# Predicted effects of interface mutations in a nanobody against PII uridylyl-transferase

## Sequences and binding site

Target, PII uridylyl-transferase from Pasteurellaceae (possibly one domain of it): MRFLNLDKTDQTEMELFALDRAGLLADVSAVFCELELNLCNAKITTIGEKAEDFFILTNKEDRALNEMERKALLERLLHILN

Starting nanobody, 118 residues: EVQLVESGGGLVQPGGSLRLSCAASGYTYSFDLMGWYRQAPGKGREFVAAIFLSGSADYADSVKGRFTISRDNSKNTVYLQMNSLRAEDTAVYYCAAISYREGLKFYWGQGTQVTVSS

Co-folded model of the target and the binder:
């Protein structure tokens, strides 16, 4: 997983690279819901057995996630990706 | 009401050291992530360091090797040991904390001034 264009203040762009499996998107979406993040846009892509998903997110204030918020999101997502 | 209160700021000469503390009150549980930001005059807030409940820590490149973050989970307190201070470290330092229980609820302290000057 990685964050792109970190200089933006209005939204956060995130790429997810994982082995595709049943329930992957549902688990990722549950983390966004738990952390009360807004999903502004998503591009869901599977190449072979790999998911290459792209998400545009904002925090509760409709702004980009700051460094600590991104660290928190990464920690929670790593838990669900095994 | 949750409050984060910083202490330990002050005036110090280049090459000196300071230890900042931030105690949380009004929160029953341990914070999942605690850390520090700083803001120099005329600039935006800049990430300095963060520490997870597990003890895992991350640092901005500009402070790596000079600053050490630690926490006391029983006291909901985070510390920043600042060594080898430079003039460019002069800023207001803000304590920050996140609780996952409240949907990435982000808490800020009021700030403490650190001035590095001859």
């Amino acid at each position: 997983m990685r964050f792109l264009n970190l200089d933006k203040t209005d939204q956060t762009e995130m790429e997810l690279f994982a082995l595709d499996r049943a329930g992957l998107l549902a688990d990722v979406s549950a983390v966004f819901c738990e952390l009360e993040l807004n999903l502004c846009n998503a591009k869901i892509t599977t190449i072979g057995e790999k998911a290459e998903d792209f998400f545009i997110l904002t925090n509760k204030e409709d702004r980009a996630l700051n460094e600590m918020e991104r660290k928190a999101l990464l920690e929670r997502l790593l838990h669900i990706l095994n | 009401e949750v409050q984060l209160v910083e202490s330990g700021g002050g005036l110090v000469q280049p090459g000196g050291s300071l230890r900042l503390s931030c105690a949380a009150s009004g929160y029953t549980y341990s914070f999942d992530l605690m850390g520090w930001y700083r803001q120099a005059p005329g600039k935006g807030r800049e990430f300095v360091a963060a520490i997870f409940l597990s003890g895992s820590a991350d640092y901005a490149d500009s402070v790596k090797g000079r600053f050490t973050i630690s926490r006391d989970n029983s006291k909901n307190t985070v510390y920043l040991q600042m060594n080898s201070l430079r003039a460019e470290d002069t800023a207001v330092y803000y304590c920050a904390a996140i609780s996952y229980r409240e949907g990435l609820k982000f808490y800020w302290g009021q700030g403490t001034q650190v001035t590095v000057s001859s």

No experimental measurements inform this text: structures and binding effects alike are computational predictions, and whether any of these designs really binds is unknown. Residues are numbered sequentially along each chain, not by an antibody scheme.

The modelled site on the target is mostly helical. Glu34, Leu35, Glu67, Met68, Glu69, Lys71, Ala72, Glu75 and Arg76 lie in helices, while Glu36, Lys60 and Asn66 lie in loops. It is a strongly charged surface with a few nonpolar patches, chiefly Met68, Leu35 and Ala72.

In the starting nanobody, Leu33 (CDR1), Ala96 and Ile98 (both CDR3) pack against the target's Met68, helped by framework residues Tyr37 and Phe47. In CDR2, Phe52 lies against the target's Lys71 and Glu75, and Asp58 forms a salt bridge with Lys71. Further along CDR3, Tyr100 reaches Ala72, Glu75 and Arg76, Leu104 covers Leu35 and Glu69, and Phe106 rests on Asn66, Met68 and Glu69. The backbones of Glu102 and Gly103 hydrogen-bond to Lys60.

## Ser30Pro + Tyr100Ile + Glu102Gly + Phe106Gln

For this quadruple mutant the predicted effect is positive, and it becomes the parent sequence. Tyr100 gives up its packing on the target's Ala72, Glu75 and Arg76 and its hydrogen bond to Glu75; Ile100 packs on Leu35 instead. Gln106 exchanges the broad packing of Phe106 for a hydrogen bond to Asn66. The backbone hydrogen bonds from residues 102 and 103 to Lys60 disappear, but Leu104 gains a backbone-to-backbone one with Leu35, and Ile98 now also reaches Ala72. Residue 30, in CDR1, has no lasting target contact in either form. A better match of polarity, nonpolar Ile100 on Leu35 and polar Gln106 on Asn66, may explain the gain, though the four mutations are not separated.

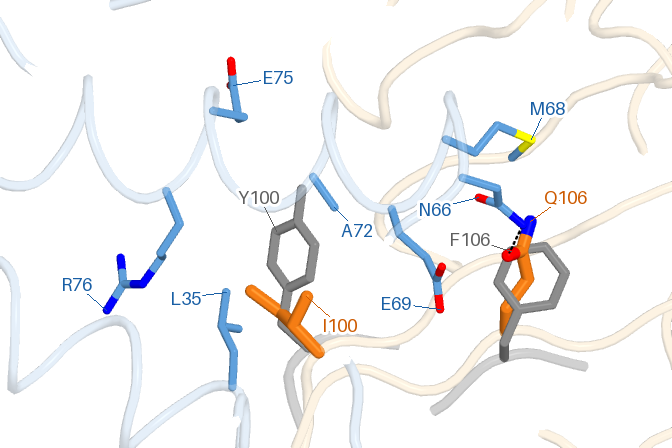
Close-up of Tyr100Ile and Phe106Gln, with old side chains in gray, new ones in orange and the target's Leu35, Asn66, Met68, Glu69, Ala72, Glu75 and Arg76 in blue. Dashes in these pictures mark polar contacts in a single prediction; the discussion ignores those that don't recur across predictions.

## Leu33Trp

The predicted effect of this single mutation is strongly negative, and the parent sequence stands. Leu33, in CDR1, packs on the target's Met68. With Trp33 in its place, the model no longer settles on a reliable arrangement of the two proteins. The likely reason is size: tryptophan is much larger than leucine.

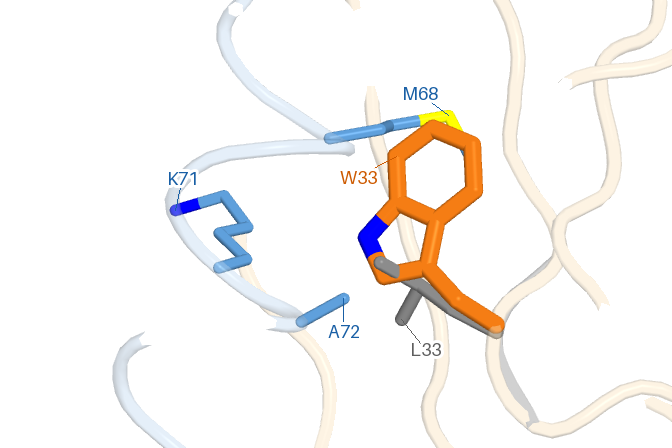
Close-up of Leu33Trp, the variant laid onto the earlier design's pose, with the target's Met68, Lys71 and Ala72.

## Leu33Pro + Asp58Gln + Ala96Pro + Ile100Val

Strongly negative is the predicted effect of this quadruple mutant, so the parent sequence is kept. In the parent, Leu33 and Ala96 pack on the target's Met68, Ile100 packs on Leu35, and Asp58 holds Lys71 through a salt bridge. None of these contacts can be traced with confidence in the mutant. Glutamine is neutral and cannot form that salt bridge, which probably contributes, but the separate shares of the four mutations are unknown.

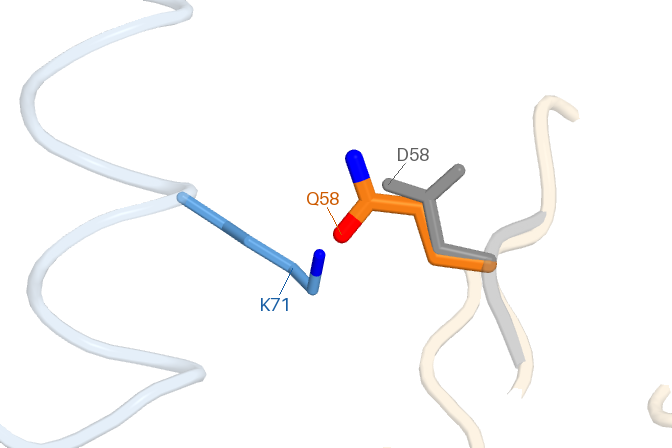
Close-up of Asp58Gln, the variant laid onto the earlier design's pose, with the target's Lys71.

## Gly35Leu + Ala96Val + Ala97Gly + Ile98Thr

This mutant, altered once in CDR1 and three times in CDR3, has a strongly negative predicted effect, and the parent sequence is unchanged. All four positions lie near the target's Met68: Ala96 and Ile98 pack on it, Ile98 also touches Glu69 and Ala72, and Gly35 and Ala97 only graze it. The mutant yields no dependable interface. Threonine is more polar than isoleucine and may suit Met68 less well, but the group does not show which mutation matters.

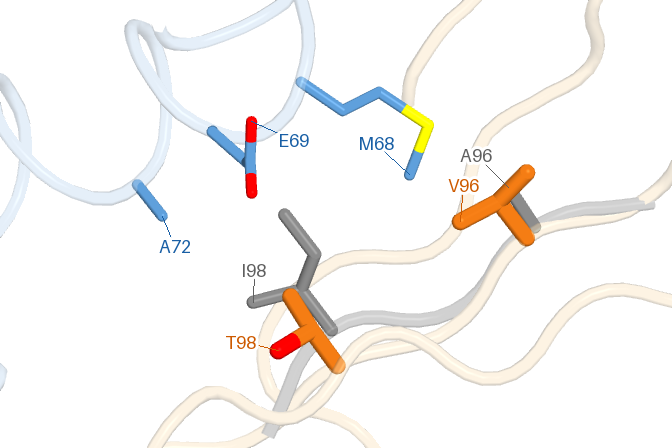
Close-up of Ile98Thr and Ala96Val, the variant laid onto the earlier design's pose, with the target's Met68, Glu69 and Ala72.

## Ala97Gly

Tested alone, this CDR3 mutation again has a strongly negative predicted effect, and the parent sequence remains in place. It would therefore be enough by itself to account for the failure of the preceding group. Ala97 makes only slight contact with the target's Met68, and glycine removes no more than a methyl group. So small a contact does not explain so large a predicted loss.

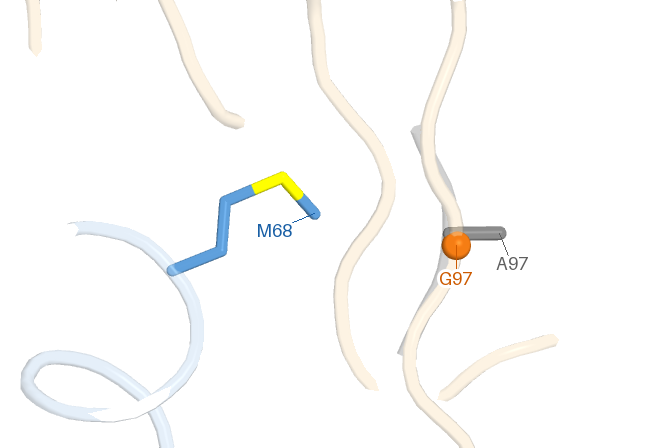
Close-up of Ala97Gly, with the target's Met68.

## Leu33Phe + Phe52Tyr + Ala96Ser

The predicted effect is strongly negative for this triple mutant, and the parent sequence carries on. Leu33 and Ala96 pack on the target's Met68, while Phe52 in CDR2 packs on Lys71 and Glu75. After the changes, the binder has no trustworthy position on the target. Phe33 is bulkier than leucine, as Trp33 is, so size at this position is a plausible cause; Tyr52 and Ser96 cannot be cleared.

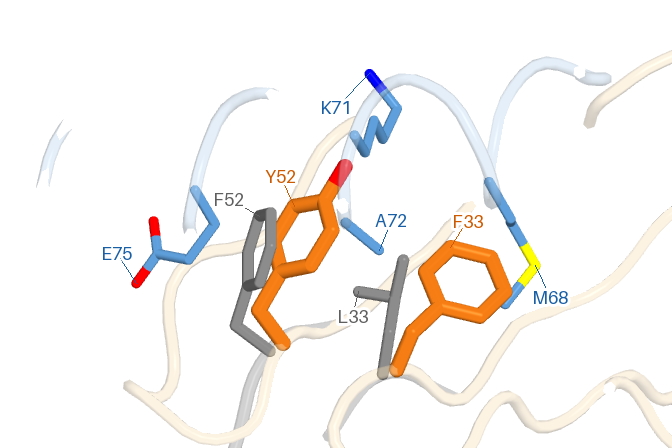
Close-up of Phe52Tyr and Leu33Phe, the variant laid onto the earlier design's pose, with the target's Met68, Lys71, Ala72 and Glu75.

## Ala57Thr

A strongly negative effect is predicted for this single CDR2 mutation, and the parent sequence is retained. Ala57 has no lasting contact with the target, yet with Thr57 the predicted complex loses its definition. The contacts offer no explanation. Any influence of the larger, more polar threonine is presumably indirect.

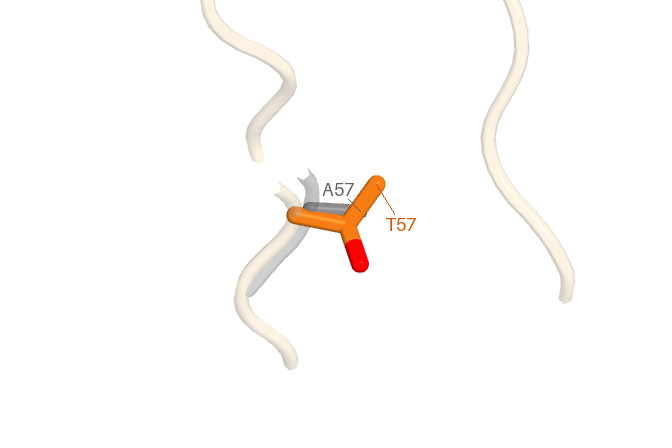
Close-up of Ala57Thr, the variant laid onto the earlier design's pose, with no target residue close enough to be drawn.

## Leu33Ile + Asp58Gly + Leu104Phe

For this triple mutant the predicted effect is strongly negative; the parent sequence is not replaced. Leu33 packs on the target's Met68. Leu104 packs on Leu35 and Glu69 and shares a backbone-to-backbone hydrogen bond with Leu35. Asp58 pairs with Lys71, and glycine, having no charged side chain, cannot. Losing that salt bridge is a likely factor, as it is for Gln58, but here too other mutations accompany it.

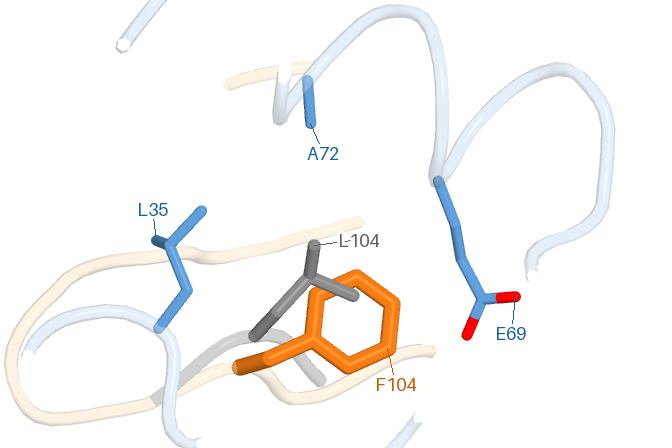
Close-up of Leu104Phe, the variant laid onto the earlier design's pose, with the target's Leu35, Glu69 and Ala72.

## Gly103Arg

The predicted effect of this mutation is strongly negative, leaving the parent sequence as it is. Gly103, in CDR3, lies lightly against the target's Glu34, Leu35 and Glu36. A positive charge might seem welcome beside two glutamates, yet Arg103 leaves the model without a convincing complex. Its size, where glycine has no side chain at all, is the more likely obstacle.

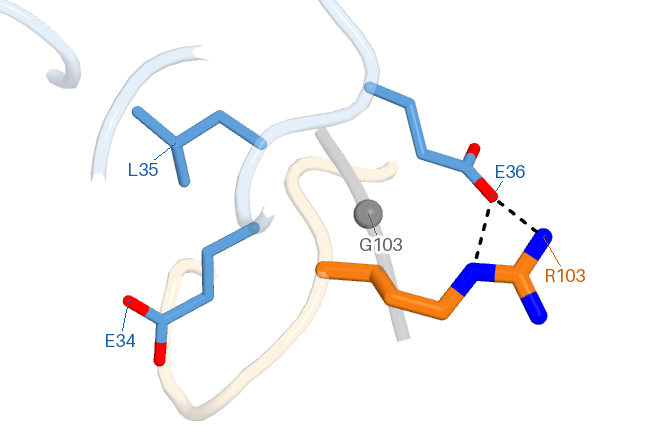
Close-up of Gly103Arg, with the target's Glu34, Leu35 and Glu36.

## Leu33Phe + Ala96Asn + Ala97Val + Gly102Ile

This quadruple mutant also has a strongly negative predicted effect, and the parent sequence holds. Leu33 and Ala96 pack on the target's Met68, Ala97 brushes it, and Gly102 lies near Glu36. Every replacement is larger than the residue it replaces, and no reliable interface survives. Crowding is a reasonable inference, but the group cannot show where it arises.

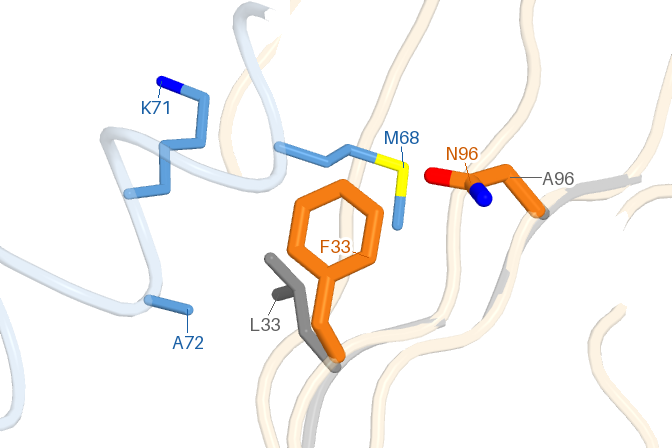
Close-up of Leu33Phe and Ala96Asn, the variant laid onto the earlier design's pose, with the target's Met68, Lys71 and Ala72.

## Gly35His

On its own, this CDR1 mutation has a strongly negative predicted effect, and the parent sequence persists. Gly35 only skims the target's Met68. His35 introduces a sizeable ring where there was no side chain, and the predicted placement becomes unreliable. Lack of room is the probable cause.

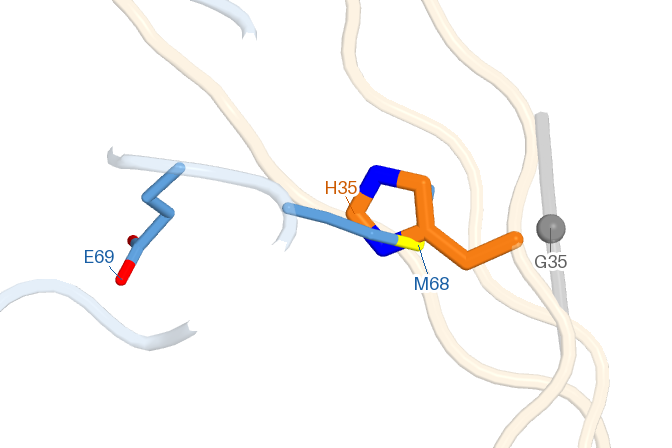
Close-up of Gly35His, the variant laid onto the earlier design's pose, with the target's Met68 and Glu69.

## Leu33Val + Phe52Ala + Leu104Val

The predicted effect of this triple mutant is positive, and it becomes the new parent sequence. Val33 packs on the target's Lys71 and Ala72 as well as Met68. Ala52 keeps contact with Glu75 but gives up Lys71. Val104 retains its packing on Leu35 and the backbone hydrogen bond there, while losing Glu69.

Unmutated binder residues shift too. Tyr37 trades its hydrogen bonds to Asn66 and the backbone of Met68 for one to Glu67, and Phe47 no longer packs on Met68. Ser54 gains a hydrogen bond to Glu75, and the backbone of Ser56 gains one to Lys71. All three new side chains are smaller, which may let the surfaces fit together better; their individual shares are not resolved.

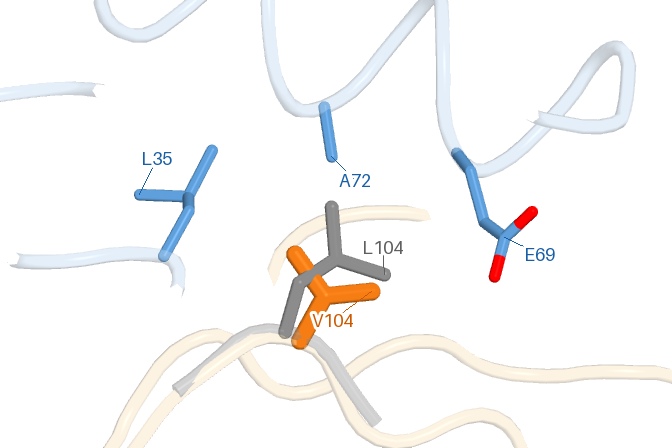
Close-up of Leu104Val, with the target's Leu35, Glu69 and Ala72.

## Gly35Arg

In the updated parent sequence, this mutation has a strongly negative predicted effect and is not carried forward. Gly35 still makes only faint contact with the target's Met68. Arg35 is long and charged, and the model finds no secure arrangement for it. Size is the reason that fits both Arg35 and His35.

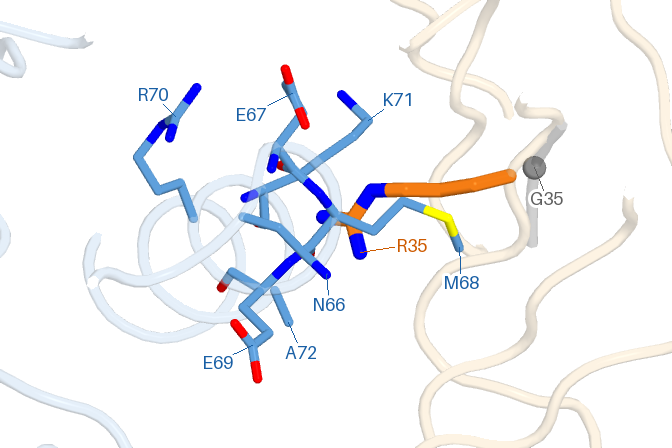
Close-up of Gly35Arg, the variant laid onto the earlier design's pose, with the target's Asn66, Glu67, Met68, Glu69, Arg70, Lys71 and Ala72.

## Ala50Ser + Ser56Tyr + Gly102Ala

Here the predicted effect is strongly negative, and the parent sequence remains the reference. Ser56, in CDR2, hydrogen-bonds to the target's Lys71 through both backbone and side chain. Ala50 touches Met68 and Lys71 only lightly, and Gly102 sits close to Glu36. With all three changed, these contacts can no longer be assigned. The bulk of Tyr56 is a possible cause, though no mutation is tested alone.

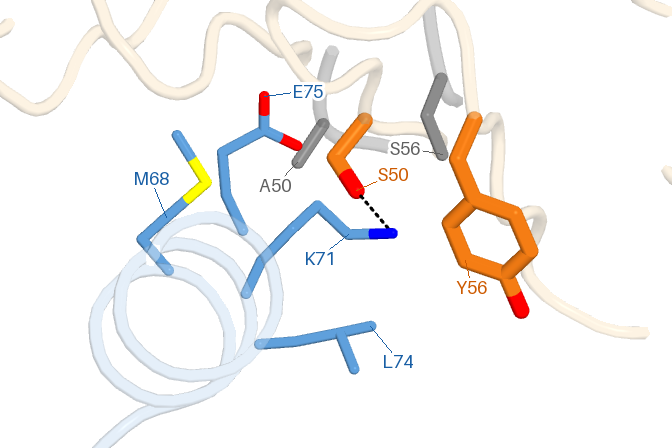
Close-up of Ser56Tyr and Ala50Ser, with the target's Met68, Lys71, Leu74 and Glu75.

## Ala52Phe

This single mutation restores the phenylalanine of the starting nanobody, and its predicted effect is strongly negative; the parent sequence keeps Ala52. Ala52 packs on the target's Glu75. Phe52 is compatible with a predicted complex when Leu33 and Leu104 are present, but not beside Val33 and Val104. The ring is therefore not excluded in itself: its effect depends on its surroundings, in a way the contacts do not explain.

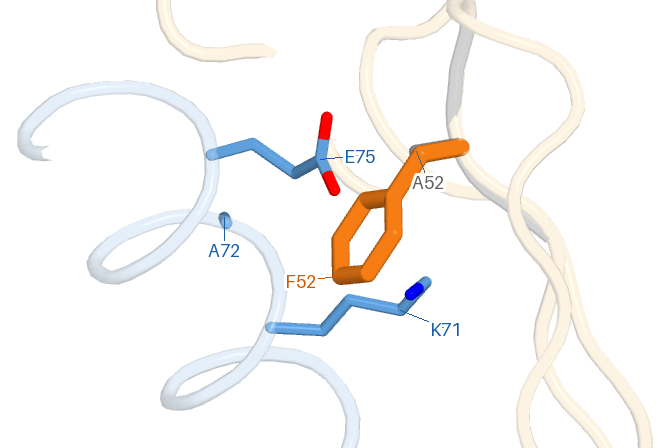
Close-up of Ala52Phe, the variant laid onto the earlier design's pose, with the target's Lys71, Ala72 and Glu75.

## Ile98Leu

A positive effect is predicted for this CDR3 mutation, which enters the parent sequence. Ile98 packs on the target's Met68 and Glu69, whereas Leu98 packs on Met68 alone. Gln106 now also packs on Met68, while Ala96 no longer does. Leucine preserves the nonpolar match to Met68, but this exchange of contacts does not clearly show why it should be better than isoleucine.

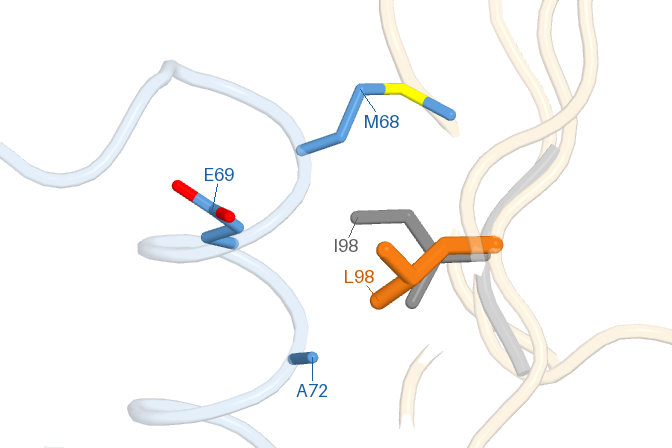
Close-up of Ile98Leu, with the target's Met68, Glu69 and Ala72.

## Gly103Ala

The predicted effect is neutral, and the parent sequence retains Gly103. Both glycine and alanine lie lightly against the target's Glu36. Alanine adds only a methyl group, probably small enough to be accommodated where arginine is not.

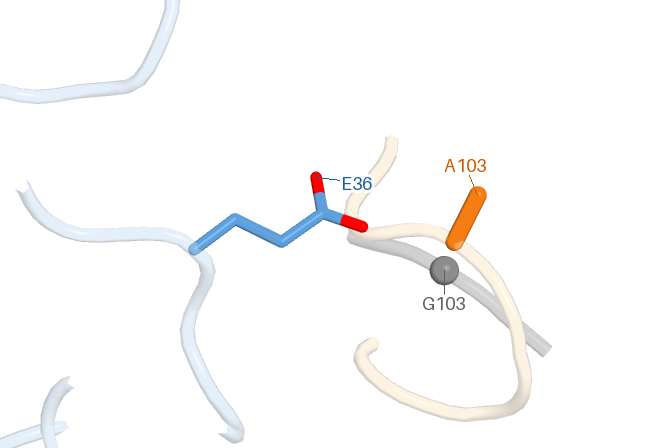
Close-up of Gly103Ala, with the target's Glu36.

## Final design

The best predicted design is the parent sequence that includes Ile98Leu, without Gly103Ala. Its predicted improvement over the starting nanobody is large, and its modelled interface is confident.

Final nanobody: EVQLVESGGGLVQPGGSLRLSCAASGYTYPFDVMGWYRQAPGKGREFVAAIALSGSADYADSVKGRFTISRDNSKNTVYLQMNSLRAEDTAVYYCAALSIRGGVKQYWGQGTQVTVSS

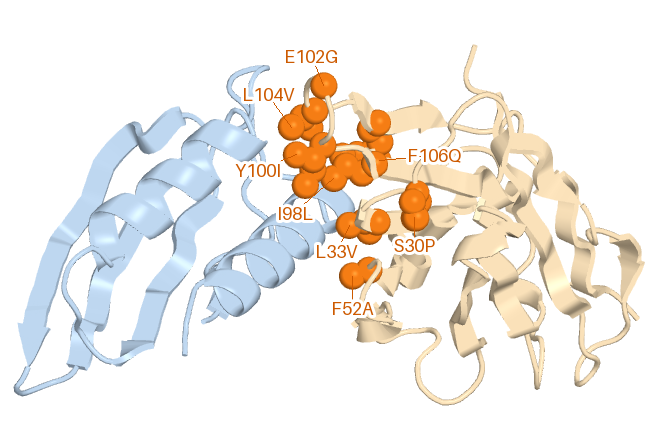
The whole final complex, with the target in pale blue, the binder in pale orange and the side chains that differ from the start shown as orange spheres.

## What this target wants from a binder

The predictions favor a compact nonpolar core around the target's Met68, edged by polar and charged contacts. Position 33 favors a modest aliphatic side chain: valine appears in the best design, Trp33 fails alone, and Phe33 fails in two groups. Position 98 favors leucine, with isoleucine workable; threonine is unpromising but was tested only in company. At positions 100 and 104, isoleucine and valine suit the nonpolar surface of Leu35, although both arrived within groups.

Around the core, an acidic residue at position 58 suits Lys71. Both neutral replacements fail, each alongside other mutations. Ser54 and Ser56 add hydrogen bonds to Glu75 and Lys71, and Gln106 bonds to Asn66. Tyr37 and Phe47 support the edge near Glu67 and are never varied.

Some positions appear to have little freedom. The predictions favor glycine at 35, where histidine and arginine each fail alone, and a small residue at 103, where alanine is tolerated but arginine is not. They also favor keeping Ala97 and Ala57, even though their contacts do not explain why. Position 52 depends on its neighbors, with alanine favored beside Val33 and Val104. What to avoid, then, is added bulk near Met68, loss of the negative charge facing Lys71, and the assumption that a residue with little target contact is free to change.